# Nanobody design against a HicB family antitoxin

The target is a type II toxin-antitoxin system HicB family antitoxin from Betaproteobacteria.

Target sequence: MVTFMAFVRRQADGSCTVEFPDLPGCVAVAAHPEHAGALAGDELARYLAALTQFGEPIPKPSSNAQLAHDPRRGNAELVAFGIDPRLLGLAHALTYHTL

Starting nanobody, numbered sequentially along the chain: QVKLQESGGGLVQPGGSLRLSCASSVPISSFEFMGWYRQAPGKQRELVAGIMYNGRTYYADSVKGRFTISRDDAKNTVFLQMNSLTTEDTAVYYCNALQLLGGDRYDYWGQGTQVTVSS

Predicted structure:
């Protein structure tokens, strides 16, 4: 199981946004907060599956501590989303590359 | 089931242009990724250009600024506009699509279309 942290924000119109700071462009918007988890999980799966076609390793997830101090967080809640990489054919992508 | 059909390949002189099309038998909105790969004789297949479900694009360094990928969801078609072609672009070009269904990953490939850049 690979876990990515997300910034979850409640908007003035009552909707929620879920943004994955380690995955540029991986964003879900839920009209109602009770749907945010499922929509974000779906978006995460779609994003990671598409990313494998670039032939690049999956980014190493940032720690909670790193994101707690990230300037992009603002007033967002930090929420953990897990995904099983075997369901996406990503088992070898659990080997992270920092170079 | 899912079928991808390439068209638009052919013979062109250096400096010329071609537009490849990849028509899908199903809505392309159902794909997480569509892209163009190419394979020249004696070389490995390489990703040339791709487009994600969210509109993010990718280009190999060798084609940046010369090739443009685009999609038309209403026509279920992905296009590759190839400009300023050189002999190094000679290859069979394959359309690829990635689909997640029920947590399973499916990759679809077209039959390929030949692009030949020669005097």
């Amino acid at each position: 199981m690979v876990t990515f942290m997300a910034f979850v924000r409640r908007q003035a119109d009552g909707s929620c946004t879920v943004e994955f700071p380690d995955l540029p462009g991986c964003v879900a918007v839920a009209a109602h907060p009770e749907h945010a988890g499922a929509l974000a999980g779906d978006e995460l799966a779609r994003y990671l599956a598409a990313l494998t076609q670039f032939g690049e390793p999956i980014p190493k997830p940032s720690s909670n501590a790193q994101l707690a101090h990230d300037p992009r967080r603002g007033n967002a809640e930090l929420v953990a989303f897990g995904i099983d990489p075997r369901l996406l054919g990503l088992a070898h992508a659990l080997t992270y590359h920092t170079l | 089931q899912v079928k991808l059909q390439e068209s638009g390949g052919g013979l062109v002189q250096p400096g010329g242009s071609l537009r490849l099309s990849c028509a899908s038998s199903v809505p392309i909105s159902s794909f997480e990724f569509m892209g163009w790969y190419r394979q020249a004789p004696g070389k490995q297949r390489e990703l040339v250009a791709g487009i994600m479900y969210n509109g993010r694009t990718y280009y190999a360094d060798s084609v940046k600024g010369r090739f443009t990928i685009s999609r038309d969801d209403a026509k279920n078609t992905v296009f590759l506009q190839m400009n300023s072609l050189t002999t190094e672009d000679t290859a069979v070009y394959y359309c690829n699509a990635l689909q997640l269904l029920g947590g399973d990953r499916y990759d679809y490939w077209g039959q390929g279309t030949q692009v030949t850049v020669s005097s």

Every structure described here, and every gain or loss, is computed rather than measured.

## The CDRs along the target's helical face

The first design substitutes M to L at position 52, R to A at 56, L to A at 98 and Q to R at 99, and it scores far below the starting nanobody, which remains the template. In the template, M52 lies against target Y47, A50 and F54, R56 hydrogen-bonds to target Y47, and L98 covers target A49 and Q53. Binder Q99 has no stable partner. The variant cannot be placed reliably, perhaps because three contacting side chains change at once.

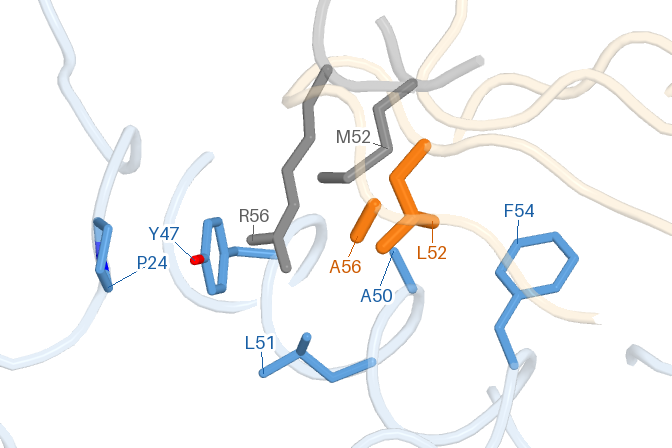
M to L at position 52 and R to A at 56 near target Y47, A50 and F54, with old side chains gray, new ones orange and target residues blue. Each close-up shows one of several predicted models, with close polar atoms joined by dashes; the text follows the consensus of the predictions, so the two can differ.

Combining E to Q at position 32, F to N at 33, R to Q at 105 and D to S at 107 also scores far below the template. Binder E32 forms a salt bridge with target R46, and F33 rests on target A50, Q53 and F54. In CDR3, R105 hydrogen-bonds to target T52 and the L88 backbone, and D107 to target Q53. With three charges and an aromatic ring gone, no dependable complex emerges, and the cost cannot be assigned to one substitution.

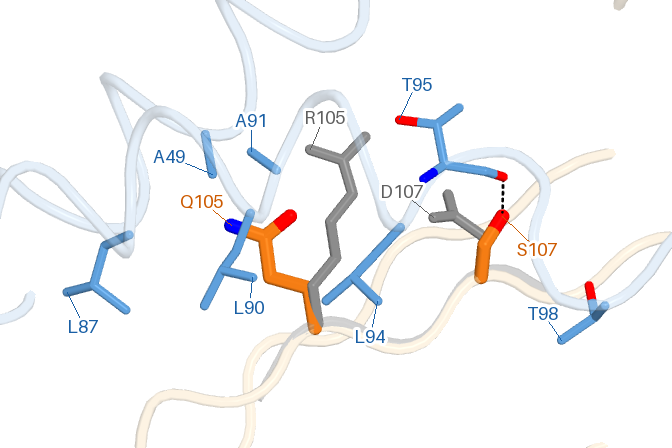
R to Q at position 105 and D to S at 107, with target A49, L87 and nearby residues.

With Y to R at position 53 and L to M at 100, the design scores far below the template. Binder Y53 hydrogen-bonds to target E43 and lies along target E43, R46 and Y47, while L100 meets target A45, A49 and L88. Arginine gives up the ring and may bring a positive charge close to target R46, though the new placement is too uncertain to confirm this.

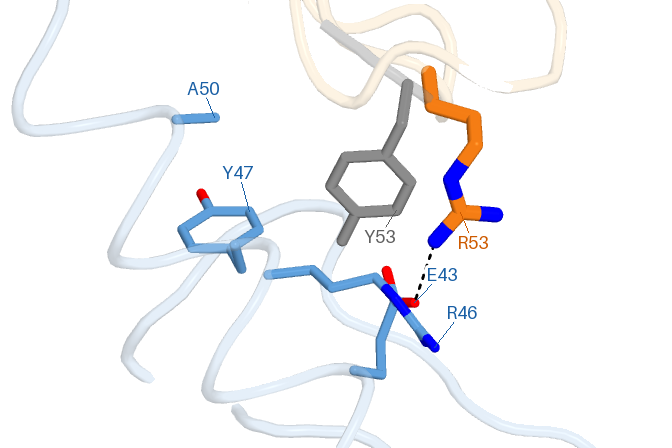
Y to R at position 53 beside target E43, R46, Y47 and A50.

Substituting N to S at position 96 and L to F at 100 likewise scores far below the template. Binder N96 only grazes target Q53, whereas L100 occupies a nonpolar patch. A rigid phenyl ring may fit that patch poorly, but there is no trustworthy structure to show it, and the serine could also contribute.

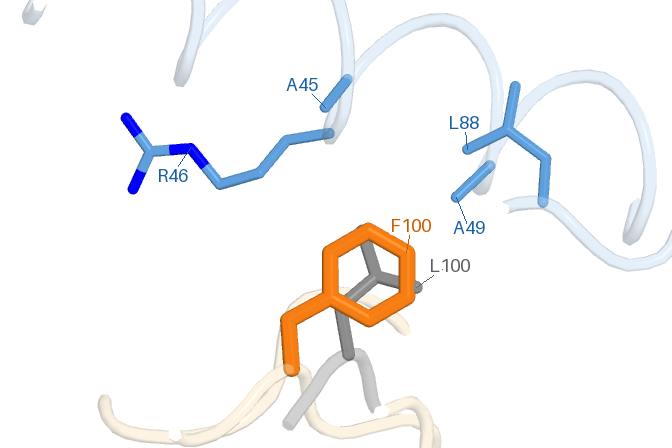
L to F at position 100 with target A45, R46, A49 and L88.

## CDR3 near target L87 and Q53

A single substitution, D to Q at position 104, scores above the template and is carried forward. Binder D104 has no consistent contact, and Q104 just brushes target L87. Removing a charge near a hydrophobic side chain may help, although so light a contact explains little.

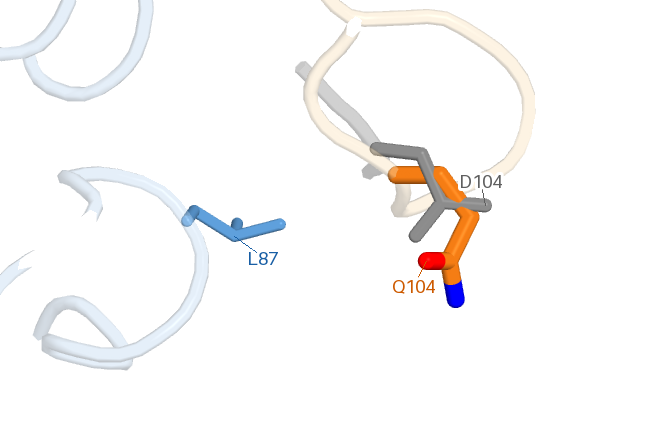
D to Q at position 104 near target L87.

Next, L to S at position 98 with D to H at 107 scores far below the new template. These replace the leucine lying against target A49 and Q53 and the aspartate hydrogen-bonded to that same glutamine. The resulting complex is uncertain. Disturbing two partners of target Q53 together is a plausible cause.

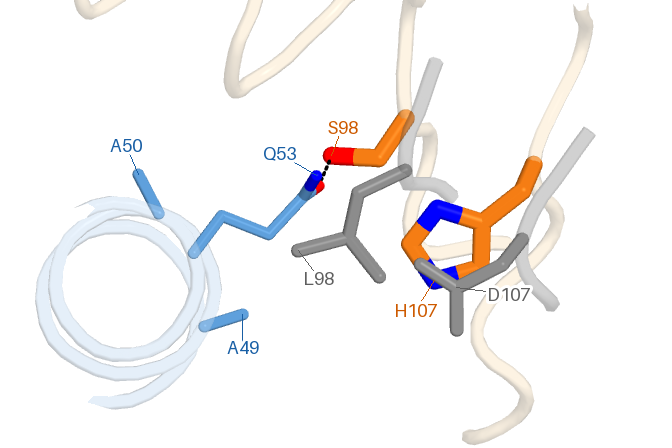
L to S at position 98 and D to H at 107 with target A49, A50 and Q53.

## CDR2 around target Y47 and F54

The design with M to I at position 52 and G to R at 102 scores below the template. Isoleucine keeps methionine's contacts with target A50 and F54 but misses target Y47, and binder F33 loses touch with target A50. Position 102 has no lasting contact in either form. The longer, unbranched methionine probably spans this surface better, although an indirect effect of replacing the loop glycine remains possible.

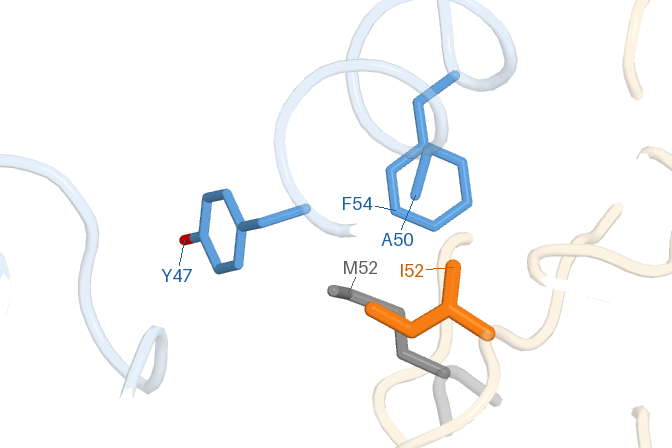
M to I at position 52 with target Y47, A50 and F54.

Pairing R to V at position 56 with Y to K at 58 scores above the template, and both substitutions are kept. Valine gives up arginine's hydrogen bond to target Y47 and only skims target F54. Lysine, like the tyrosine before it, lies against target F54, and it adds a salt bridge to target E56. A hydrocarbon stem ending in a positive charge suits a ring next to an acid, which may outweigh the lost bond.

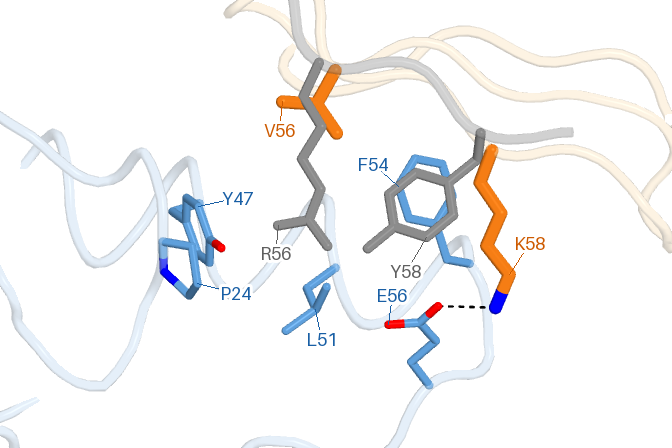
Y to K at position 58 and R to V at 56 near target Y47, F54 and E56.

## CDR1 facing target R46 and A50

On its own, E to D at position 32 scores below the template. The shorter acid retains both the packing and the salt bridge with target R46. Two hydrogen bonds disappear elsewhere, from framework Y37 to the target Q53 backbone and from binder R105 to target T52. Holding the salt bridge with less reach may nudge the rest of the nanobody.

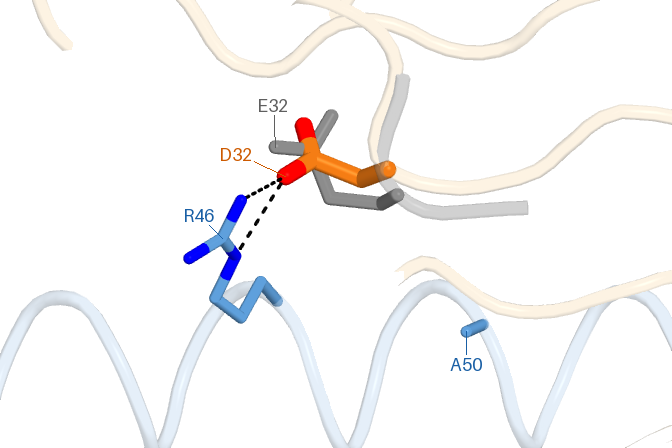
E to D at position 32 with target R46 and A50.

Changing F to L at position 33 gives a design that scores far below the template. The phenylalanine contacts target A50, Q53 and F54, and with leucine there is no convincing placement. Hydrophobic character alone seems insufficient here, and leucine's branched shape may be a poor fit.

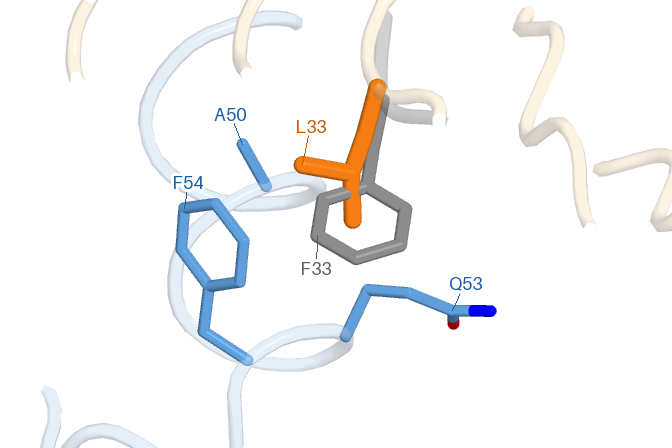
F to L at position 33 with target A50, Q53 and F54.

The substitution F to A at position 33 scores above the template and becomes part of it. Alanine still touches target A50 and F54, giving up only target Q53. The ring therefore appears dispensable, which suggests that leucine's difficulty lies in its shape. A methyl group may let the two surfaces settle together without crowding.

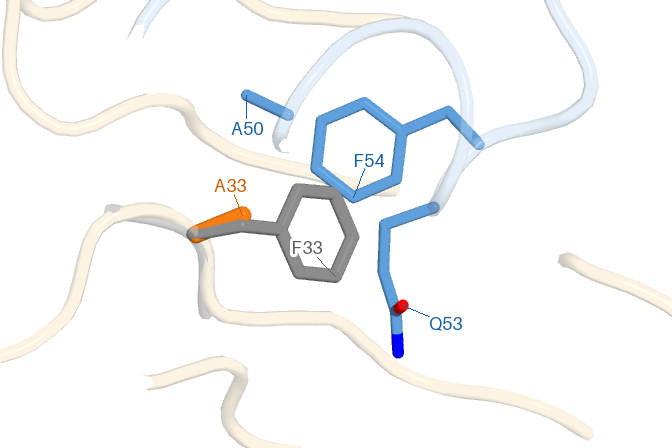
F to A at position 33 with target A50, Q53 and F54.

## The surface from target Q53 to E56

A design combining E to D at position 32, V to R at 56, K to N at 58 and N to F at 96 scores above the template and replaces it. The restored R56 hydrogen-bonds to target Y47 and takes over the salt bridge to target E56. Binder N58 stays against target F54 and hydrogen-bonds to the same glutamate. Binder D32 touches target R46 but lacks the salt bridge.

Around target Q53, binder F96 packs where N96 had come to form a hydrogen bond. Binder Y37 gains a bond to this glutamine, while L98 and D107 lose their contacts with it. Binder L100 also reaches target R46. No substitution can be credited alone, and since aspartate at position 32 was unfavorable by itself, it may simply be tolerated here.

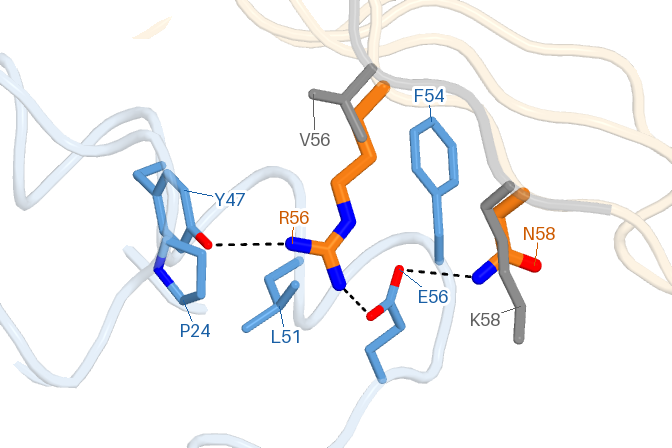
K to N at position 58 and V to R at 56 near target Y47, F54 and E56.

Together, N to R at position 54, R to G at 56, N to L at 58 and G to D at 103 score far below this template. Binder R54 gains a salt bridge to target E43, but G56 has no stable contact and L58 keeps only target F54. Position 103 grazes target L87 as before. Binder A33 also comes away from target A50, and Y53 from target Y47. The new charge pair apparently cannot offset these losses and the missing polar bonds to target Y47 and E56.

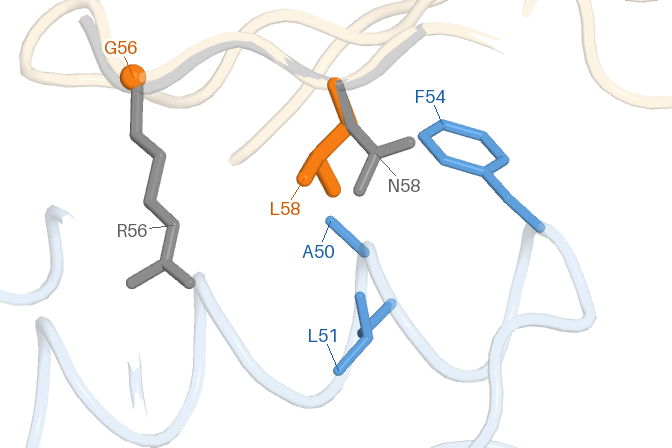
N to L at position 58 and R to G at 56 near target A50, L51 and F54, with the old binder overlaid on the new pose.

With only G to R at position 50, the design scores far below the template. Glycine scarcely meets target F54, whereas arginine packs against it and pairs with target E56. The nanobody shifts, however. It gains hydrogen bonds to the target G25 and Y47 backbones and an L100 contact with target Q53, but CDR1 loses its packing on target R46 and A50, and binder Y37 loses its bond to the target Q53 backbone. There is probably too little room for arginine in the original arrangement.

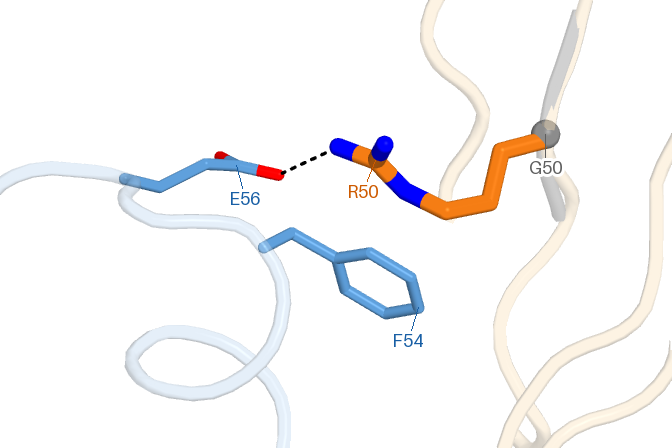
G to R at position 50 with target F54 and E56, the old binder overlaid on the new pose.

## The helix from target E43 to F54

Substituting Y to T at position 53 and L to Y at 100 scores far below the template. Threonine keeps none of the tyrosine's contacts with target E43, R46 and Y47, and Y100 touches target A45 and R46 but no longer A49. The binder moves, bringing L98 onto target A50 while breaking the R56 bond to target Y47 and the R105 contacts with target L87. Too little reach at one site and too much bulk at the other could both contribute.

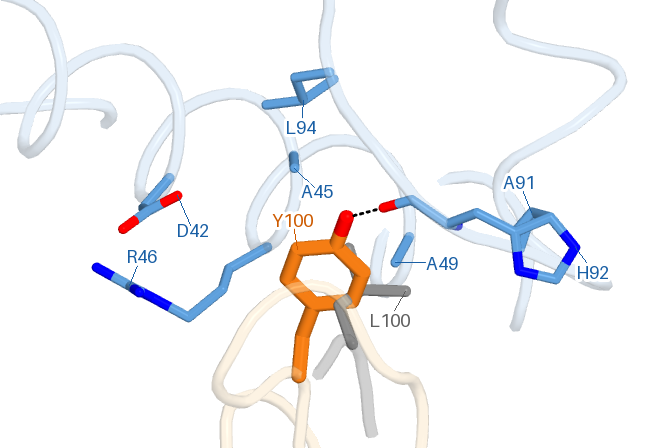
L to Y at position 100 with target A45, R46, A49 and nearby residues.

The substitution D to N at position 32 scores far below the template. Asparagine still lies against target R46, although binder L100 loses its contact with that arginine. This small structural change hardly explains so large a drop. Because the two side chains are similar in size, the negative charge probably matters even without a direct salt bridge.

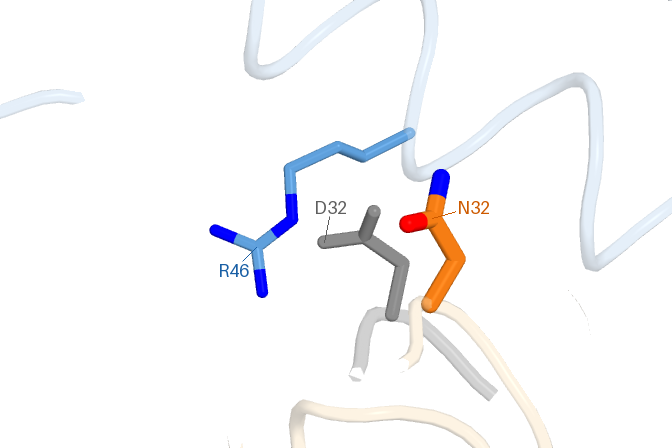
D to N at position 32 beside target R46.

A design with A to L at position 33 and G to S at 50 scores far below the template. Both original residues sit by target F54, with A33 also touching target A50, and enlarging them leaves the complex poorly defined. Leucine at 33 was already unfavorable alone, so the effect of serine is unknown.

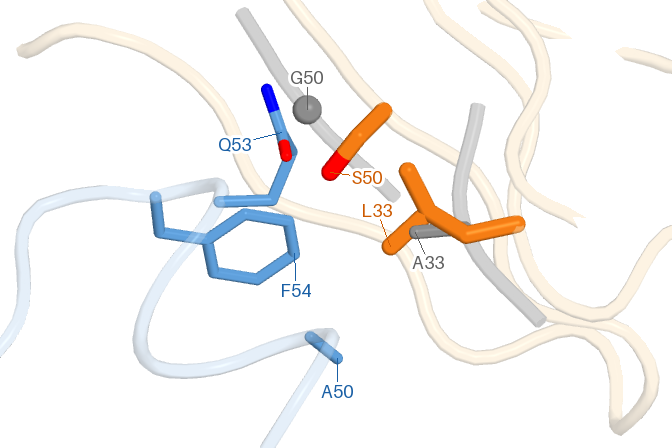
A to L at position 33 and G to S at 50 with target A50, Q53 and F54.

## The interface as a whole

The best design scores far above the starting nanobody and has a confidently predicted interface. It carries E to D at position 32, F to A at 33, Y to N at 58, N to F at 96 and D to Q at 104.

Final sequence: QVKLQESGGGLVQPGGSLRLSCASSVPISSFDAMGWYRQAPGKQRELVAGIMYNGRTNYADSVKGRFTISRDDAKNTVFLQMNSLTTEDTAVYYCFALQLLGGQRYDYWGQGTQVTVSS

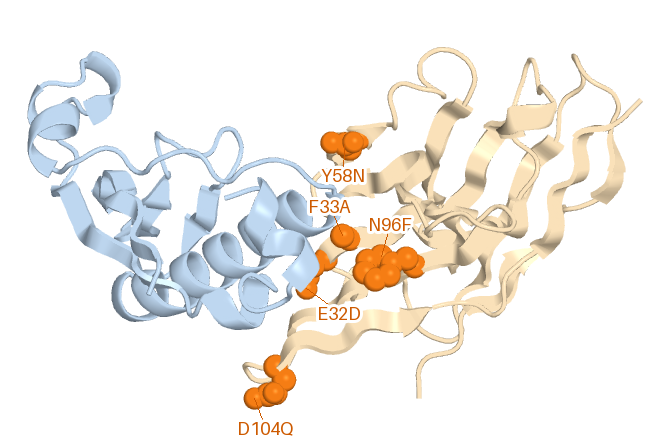
The final complex, with the target pale blue, the binder pale orange and side chains that differ from the start as orange spheres.

The predictions favor close nonpolar coverage of the target helix. Binder A33 and M52 cover target A50 and F54, framework L47 joins them at that ring, and L98 and L100 cover target A49. Binder Y53 supplies both an aromatic surface and a hydrogen bond to target E43.

Around this core, they favor complementary polar groups: an acid at position 32 facing target R46, and a positive side chain at 56 or 58 for target E56, with R56 and N58 in the best design. Binder Y37, F96 and R105 surround target Q53, and R105 also bonds to the target L87 and L88 backbone. Neutral glutamine is preferred to aspartate at position 104.

The clearest substitutions to avoid are asparagine at 32, leucine at 33 and arginine at 50. Replacing binder M52, Y53, L98 or L100 is also disfavored, though that evidence comes only from combined substitutions. An added salt bridge is not enough to improve predicted binding when it comes with the loss of established packing along the helix.